# Fitting a nanobody to a cupin surface

How can a binder satisfy charged groups, greasy side chains and exposed backbone all at once? This site, on a cupin type-2 domain-containing protein from unclassified Candidatus Rokubacteria, mixes arginines, lysines and an aspartate with valines, histidines and glycines. Any polar group that gives up water at the interface needs a new partner, and every side chain has to fit.

Target sequence: MKGVDIKVMSTIELAPDMPGHQLRIRTITFEPGGKVGVHSHKDRPAFAYIREGMLTELRDGGYVKQYKPGDVLTESRDVTHSAENRGKSKLVIVGVDVIKKP

Starting nanobody: QVQLQESGGGLVQAGSSLRLACAATGSSISNKAVGWYRQAPGKQRGMVAIIAFEGGTLYADSVKGRFTISRDNAKNTVYLQMNSLKPEDTATYYCHADNSDTNIIYEKDEEYWGQGTQVTVSS

Modelled complex:
């Protein structure tokens, strides 16, 4: 990860229905040129709402997609991807995910 | 600190196979995304294949179906099996590792590159 700041805003415990899991909301800020390397959502289904700036998403097979403010990435369990800010201003994302916690 | 060492390159005929290895020393790479990039003379370095620490993979469109990336965490090593090689696959192949787990707040941005291994495919 390079040029990326992550702040956890809040969590909701999902016990007893999903023991050991939480619903989490985060702010994720990418400086210009900031990037998150390749990762999988297999165990962490998520949504990413673009609040500010432009996100470039990369998936298997040369897939490239741009997202603008108001757009949502659906990061279902079959998604493996990377994300970057190719723009000249900061990118701000609101991320919501289900995580397994110790 | 991680040091990455590539091996397995060489000169082969079109249609042949090679297996590249990226052996890491210093620290474990089991929690990192590890991948292969390639650069031919006069061209930009491009992604070939990446394996996430969770096991998901990405391939460049040009190699999908021919190349397979895998990891052996016990040996701290990532492999690229390259089948049906073409002259267009001729390049220096570089190993890359980085932190990509978005559950973790890293105090430092960390990425590592190997020195490269040459693959030359003759027609």
């Amino acid at each position: 990860m390079k040029g990326v700041d992550i702040k956890v805003m809040s969590t909701i415990e999902l016990a007893p229905d999903m023991p050991g899991h939480q619903l989490r909301i985060r702010t994720i800020t990418f400086e210009p040129g900031g990037k998150v390397g390749v990762h999988s959502h297999k165990d962490r289904p998520a949504f990413a709402y673009i609040r500010e700036g432009m996100l470039t998403e990369l998936r298997d097979g040369g897939y490239v997609k741009q997202y603008k403010p108001g757009d949502v990435l659906t990061e279902s369990r079959d998604v493996t991807h990377s994300a970057e800010n190719r723009g000249k201003s900061k990118l701000v994302i609101v991320g919501v995910d289900v995580i397994k916690k110790p | 600190q991680v040091q990455l060492q590539e091996s397995g390159g060489g000169l082969v005929q079109a249609g042949s196979s090679l297996r590249l290895a990226c052996a890491a020393t210093g620290s474990s790479i089991s929690n990192k995304a590890v991948g292969w990039y390639r650069q031919a003379p006069g061209k930009q370095r491009g992604m070939v294949a990446i394996i996430a620490f969770e096991g998901g993979t990405l391939y460049a469109d040009s190699v999908k179906g021919r190349f397979t990336i895998s990891r052996d965490n016990a040996k701290n090593t990532v492999y690229l099996q390259m089948n049906s090689l073409k002259p267009e696959d001729t390049a220096t192949y570089y190993c890359h590792a980085d932190n990509s787990d978005t559950n973790i707040i890293y105090e430092k941005d960390e990425e590592y590159w190997g020195q490269g291994t040459q693959v030359t495919v003759s027609s």

All structures and binding changes here come from computer modelling of predicted interfaces, and none is measured. Numbering runs sequentially along each chain, without an antibody scheme. Substitutions are always in the binder, and each mutant is compared with the template, the best design so far.

## The polar contacts of CDR3 and CDR2

Would p.Asn99Ile, p.Thr102Asp and p.Asn103Gln together make the binder better?

Prediction: Probably not; it looks far worse. In the template's CDR3, Asn99 pairs its backbone with that of target Met1. Binder Thr102 rests on target Val36 and hydrogen-bonds to Arg44 and, through its backbone, Arg26, while binder Asn103 bonds to target Arg24. The mutant has no reliable pose, so the damage cannot be traced to any one substitution.

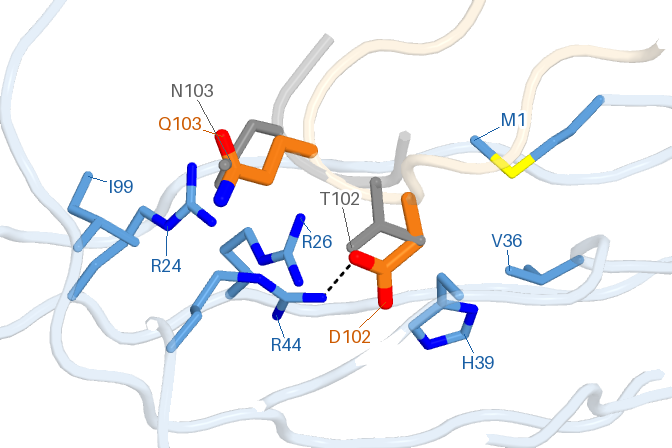
Substitutions p.Thr102Asp and p.Asn103Gln near target Arg24, Arg26, Val36 and Arg44, with old side chains gray, new ones orange and target residues blue. Dashes in these pictures mark polar contacts in a single prediction; the discussion ignores those that don't recur across predictions.

Do p.Tyr59Asp and p.Ser100Asn help or hurt?

Prediction: They hurt badly. Tyr59 in CDR2 uses its backbone to bond to target Asp60 and Gly61. Ser100 in CDR3 lies against target Gly37 and bonds to the Val38 backbone. No dependable pose emerges for the mutant. An added acid near target Asp60, or a larger group in the serine's place, could be responsible.

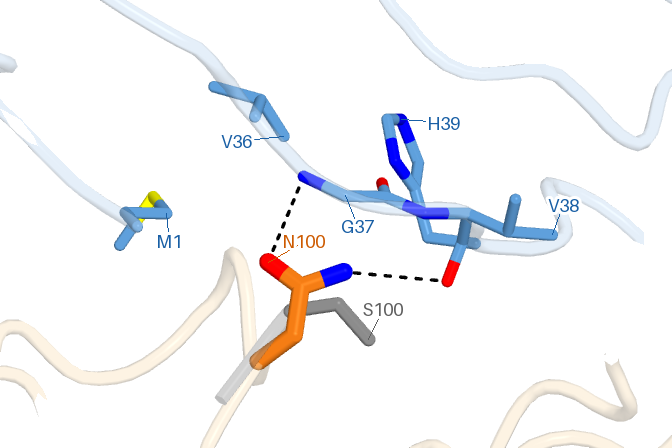
Substitution p.Ser100Asn beside target Val36, Gly37, Val38 and His39.

## CDR2 around target Val38

Does p.Leu58Tyr favour or disfavour binding to the target?

Prediction: It strongly disfavours binding. Binder Leu58 nestles against target Val38, Arg59 and Asp60, whereas the tyrosine mutant cannot be placed with confidence. A broad, rigid ring may not fit this space.

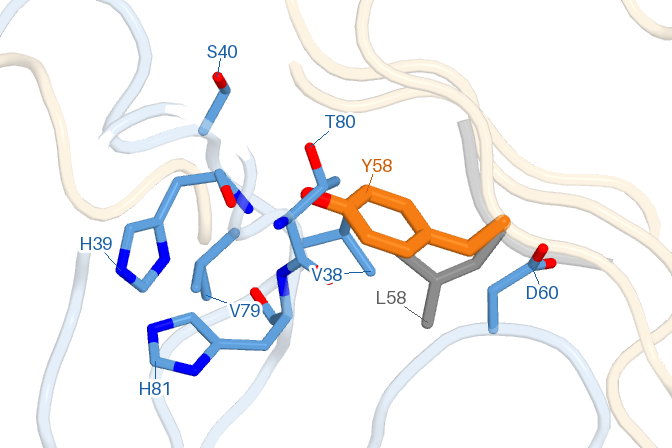
Substitution p.Leu58Tyr, laid onto the template's pose, near target Val38, Asp60, Thr80 and His81.

Is the mutant with p.Leu58Pro and p.Tyr106Asp expected to be a stronger or weaker binder than the template?

Prediction: Much weaker. The substitutions remove the leucine that covers target Val38 and the CDR3 ring that touches target Met1, and the resulting pose is uncertain. Proline has less reach and constrains the backbone, while aspartate is a poor partner for methionine. Either could contribute.

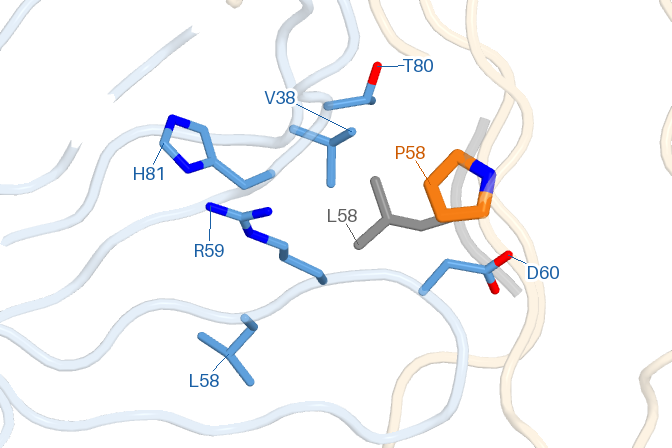
Substitution p.Leu58Pro near target Val38, Arg59, Asp60 and His81.

Do p.Ala52Ser and p.Tyr106His reduce the binder's modelled affinity for the target?

Prediction: No, affinity seems to increase. Ser52 in CDR2 touches target Val38 and His39 as alanine does, and His106 keeps the contact with target Met1. Elsewhere, binder Asn103 gains a backbone hydrogen bond to target Arg24 and settles against Arg44. CDR3 may be seated better, though neither substitution can be credited alone. This mutant becomes the template.

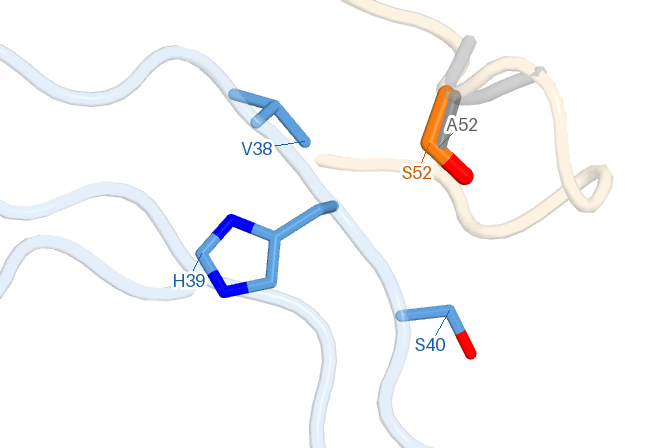
Substitution p.Ala52Ser beside target Val38, His39 and Ser40.

Would p.Ser52Met make the binder better?

Prediction: Probably not; it looks far worse. Serine sits against target Val38 and His39, and with methionine no convincing pose is found. Since alanine and serine both fit, the likely problem is a lack of room for a long side chain.

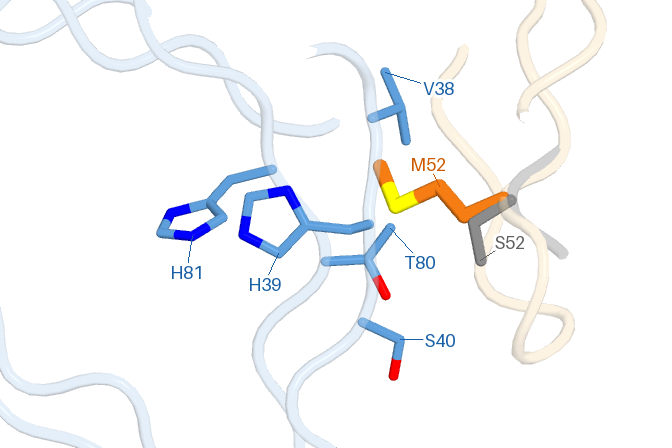
Substitution p.Ser52Met, laid onto the template's pose, near target Val38, His39 and Ser40.

## The target's N-terminus and the surrounding contacts

Does p.Asp109Asn help or hurt?

Prediction: It hurts. Asp109 in CDR3 lies against target Met1 and Lys2 and bonds to the Gly3 backbone. Asparagine still touches Met1, but now meets target Gly34 and Lys35 and bonds to the backbones of Lys2, Gly33 and Lys35.

Binder Ala33 and Leu58 gain packing on target Val38 and Thr80, respectively. However, binder Asn103 loses its recently gained contacts, and framework Lys64 stops packing on target Asp60. The rearrangement appears to cost more than the new bonds return.

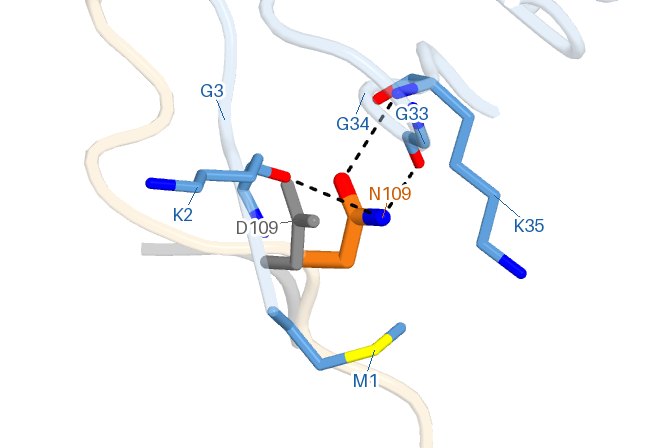
Substitution p.Asp109Asn, with the template laid onto the new pose, near target Met1, Lys2, Gly3, Gly34 and Lys35.

Does p.Ala33Gly favour or disfavour binding?

Prediction: It disfavours binding. Ala33 in CDR1 only grazes target Val38, and glycine makes no lasting contact. So small a loss does not readily explain the result. Glycine's flexibility may loosen the binder's local structure.

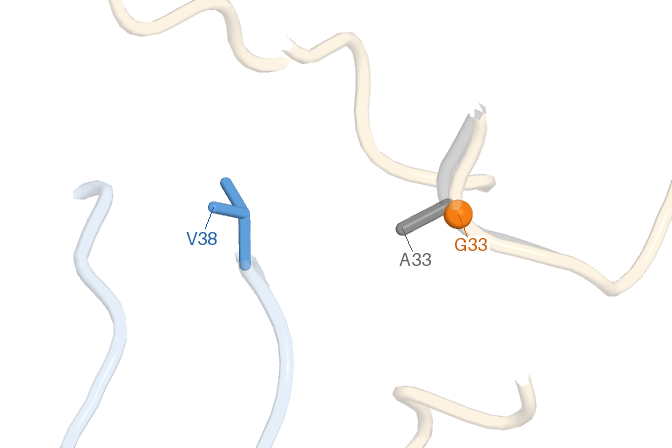
Substitution p.Ala33Gly near target Val38.

Is the mutant with p.Ile50Tyr, p.Asn103Ile and p.Glu111Arg expected to bind more strongly or more weakly than the template?

Prediction: Much more weakly. In the template, Ile50 in CDR2 touches target Val38, Asn103 engages target Arg24 and Arg44, and Glu111 in CDR3 forms a salt bridge with target Lys2. The mutant adds bulk, removes a hydrogen-bonding amide and reverses a charge. With no trustworthy pose, these effects cannot be separated.

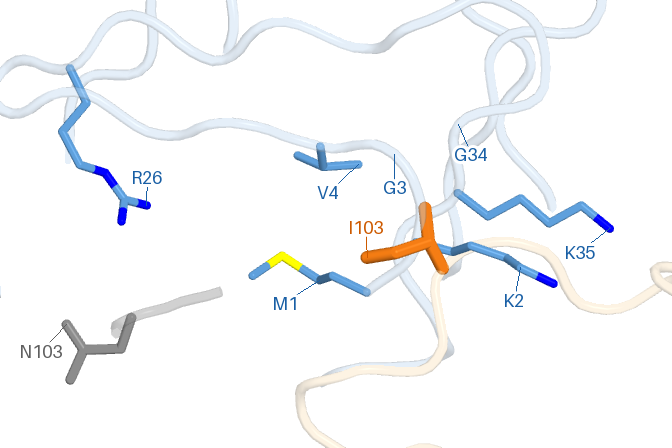
Substitution p.Asn103Ile, laid onto the template's pose, with target Met1, Lys2, Arg26 and Lys35 among the residues drawn.

Do p.Gly56Leu, p.Leu58Gly and p.Ile104Val reduce modelled affinity?

Prediction: Yes, affinity seems to fall sharply. Gly56 in CDR2 only brushes target Thr80, and Ile104 in CDR3 is at the fringe of target Met1 and Ile6. Binder Leu58 packs more substantially, so removing its side chain is a plausible cause. Added bulk at position 56 could also matter, and the mutant's pose is too uncertain to decide.

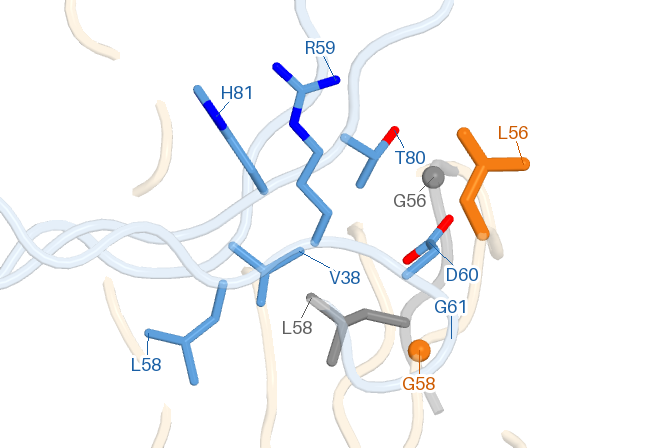
Substitutions p.Leu58Gly and p.Gly56Leu near target Val38, Arg59, Asp60 and Thr80.

## The arginine patch and the Asp60 strand

Would p.Asn103Asp make the binder better?

Prediction: Probably not; it looks worse. Asparagine hydrogen-bonds to target Arg24 and leans on Arg44. Aspartate instead forms salt bridges with Arg24 and Arg26, but also comes close to target Asp97. That repulsion, with the cost of stripping water from a charge, may outweigh the attraction. A patch rich in arginine does not automatically reward an acid.

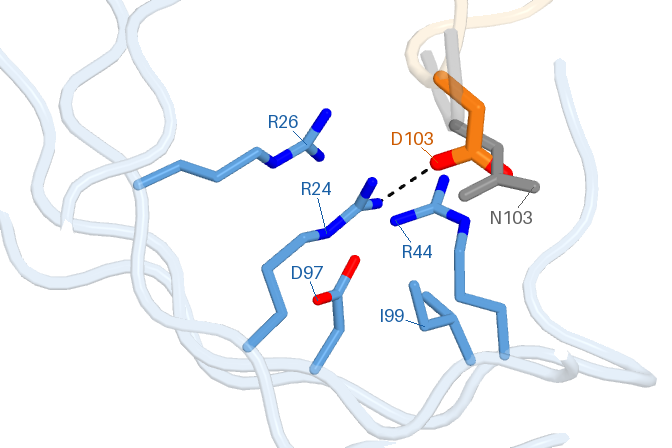
Substitution p.Asn103Asp among target Arg24, Arg26, Arg44 and Asp97.

Does p.Leu58Met help or hurt?

Prediction: It helps. Methionine keeps leucine's contacts with target Val38, Arg59 and Asp60 and also reaches His81. Its slender, flexible chain probably follows a surface that tyrosine fits poorly and that proline or glycine would leave uncovered. Met58 joins Ser52 and His106 in the template.

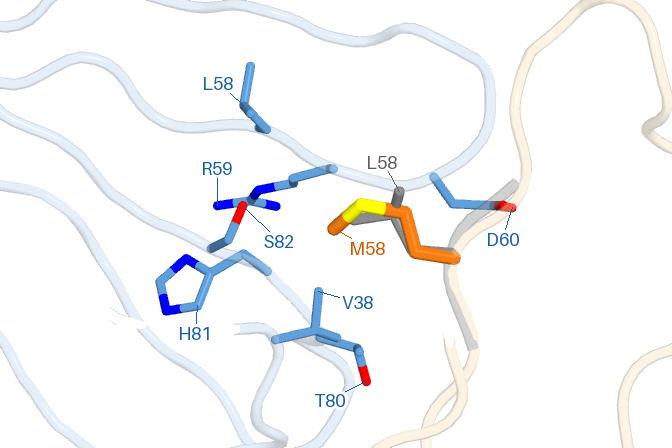
Substitution p.Leu58Met near target Val38, Arg59, Asp60 and His81.

Does p.Tyr59Leu favour or disfavour binding?

Prediction: It does neither. Leucine preserves the hydrogen bonds to target Asp60 and Gly61, which come from the binder's backbone and so need no ring. Binder Met58 also picks up contact with target Leu58, without a clear benefit. The template keeps Tyr59.

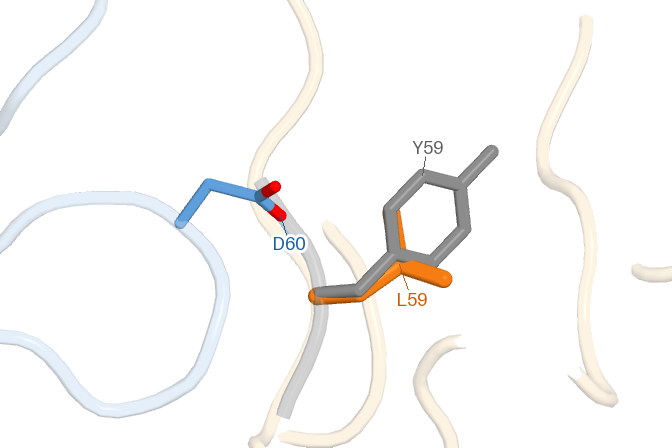
Substitution p.Tyr59Leu beside target Asp60.

## Both sides of target His39

Is the mutant with p.Ile50Lys, p.Tyr59Phe and p.Thr102Trp expected to be a stronger or weaker binder than the template?

Prediction: Weaker. Binder Lys50 still touches target Val38, and Phe59 keeps the backbone bonds. Trp102 retains threonine's contacts with target Arg26, Val36 and His39, spreads onto Met1, Ile6, Ile28 and Arg44, and trades a hydrogen bond to Arg44 for one to His39.

Meanwhile, binder Asn103 loses its backbone bond to target Arg24 and its packing on Arg44, and His106 leaves target Met1. The large ring may displace its neighbours, or the lysine's charge may be costly beside a valine.

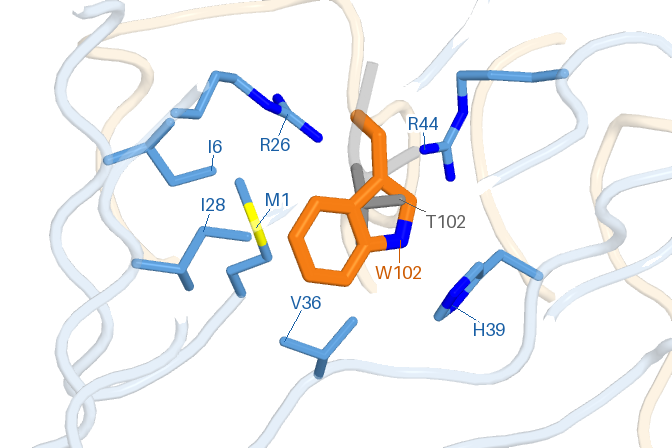
Substitution p.Thr102Trp among target Met1, Ile6, Arg26, Ile28, Val36, His39 and Arg44.

Do p.Asp98Glu, p.Thr102Pro and p.Asp109Tyr reduce modelled affinity?

Prediction: No, affinity seems to rise. In CDR3, Asp98 hardly reaches target Gly37, whereas the longer Glu98 forms a salt bridge with target Lys35. Pro102 gives up the bond to target Arg44 but keeps the packing on Val36 and His39 and the backbone bond to Arg26. Tyr109 loses the bond to target Gly3 yet, unlike the earlier asparagine, stays packed on both Met1 and Lys2.

Binder Met58 gains contact with target Leu58, while Asn103 loses its backbone bond to target Arg24 and His106 leaves target Met1. The salt bridge and a stiffer loop are plausible benefits, but neither is tested alone. All three substitutions enter the template.

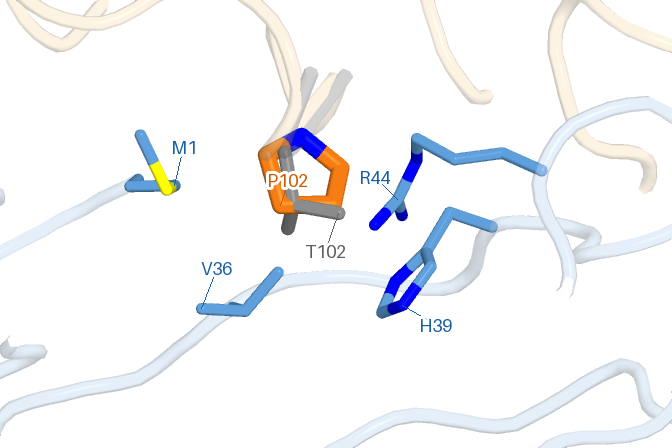
Substitution p.Thr102Pro near target Met1, Val36, His39 and Arg44.

Would p.Ser52His and p.Asn99Lys make the binder better?

Prediction: Probably not; it looks far worse. The template has Ser52 against target Val38 and His39, and Asn99 paired with the target Met1 backbone. The mutant yields no credible pose. Histidine may crowd position 52 as methionine seems to, although the lysine could share the blame.

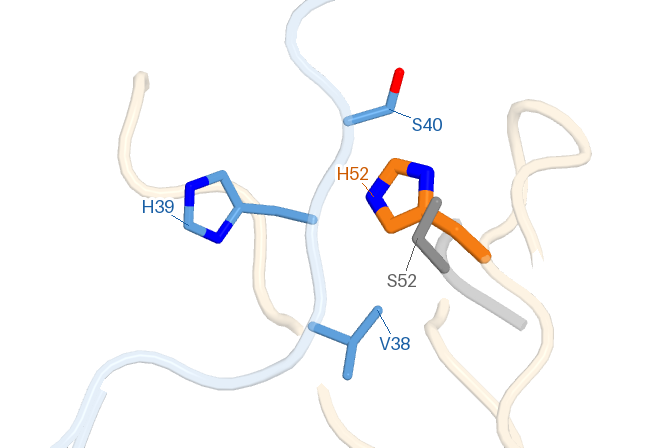
Substitution p.Ser52His beside target Val38, His39 and Ser40.

Do p.Glu54Thr and p.Met58Arg help or hurt?

Prediction: They hurt badly. Glu54 in CDR2 lies along target His39 and Ser40 and hydrogen-bonds to Ser40 and Lys42, whereas threonine scarcely reaches Ser40. Arg58 bonds to target Ser82 and the Leu58 backbone but gives up packing on Arg59 and His81.

Binder Ser100, Asp101 and Asn103 gain contacts with target Gly37, His39 and Arg24, respectively. However, binder Ser52 leaves target Val38, Tyr59 loses its bond to Gly61, and Lys64 no longer packs on Asp60. CDR2 appears to be unseated by either substitution or both, so the template stands.

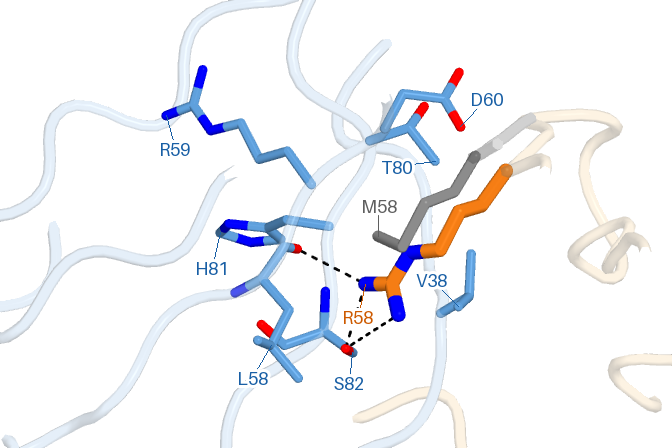
Substitution p.Met58Arg near target Val38, Leu58, Asp60, His81 and Ser82.

## What this target wants from a binder

The best design carries p.Ala52Ser, p.Leu58Met, p.Asp98Glu, p.Thr102Pro, p.Tyr106His and p.Asp109Tyr. It is predicted to bind far better than the starting nanobody, with a confidently modelled interface.

Final sequence: QVQLQESGGGLVQAGSSLRLACAATGSSISNKAVGWYRQAPGKQRGMVAIISFEGGTMYADSVKGRFTISRDNAKNTVYLQMNSLKPEDTATYYCHAENSDPNIIHEKYEEYWGQGTQVTVSS

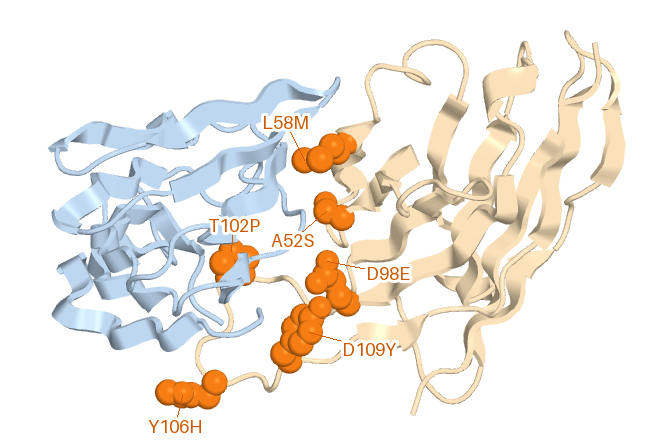
The whole final complex, with the target pale blue, the binder pale orange and side chains that differ from the start shown as orange spheres.

Around target Val38 and His39, the predictions favour a close fit: a small residue at binder position 52 and a flexible hydrophobic one, preferably methionine, at 58. Binder Ile50 adds packing, Glu54 reaches target Ser40 and Lys42, and alanine is preferred to glycine at 33. Position 59 bonds through its backbone and accepts leucine as well as tyrosine, while framework Lys64 pairs with target Asp60.

In CDR3, the favoured design keeps Asn99 and Ser100 against the target backbone and a neutral Asn103 by target Arg24. Binder Ile105 covers target Ile6 and Val8. Glu98 facing target Lys35, a compact Pro102 on Val36 and His39, and Tyr109 on Met1 and Lys2 are supported only as a set.

The predictions argue against bulk at binder position 52, tyrosine at 58, aspartate at 103 and asparagine at 109. Proline, glycine and arginine at 58 are also suspect, though each appears only alongside other substitutions. Above all, they disfavour adding contacts in one place at the cost of unseating those nearby.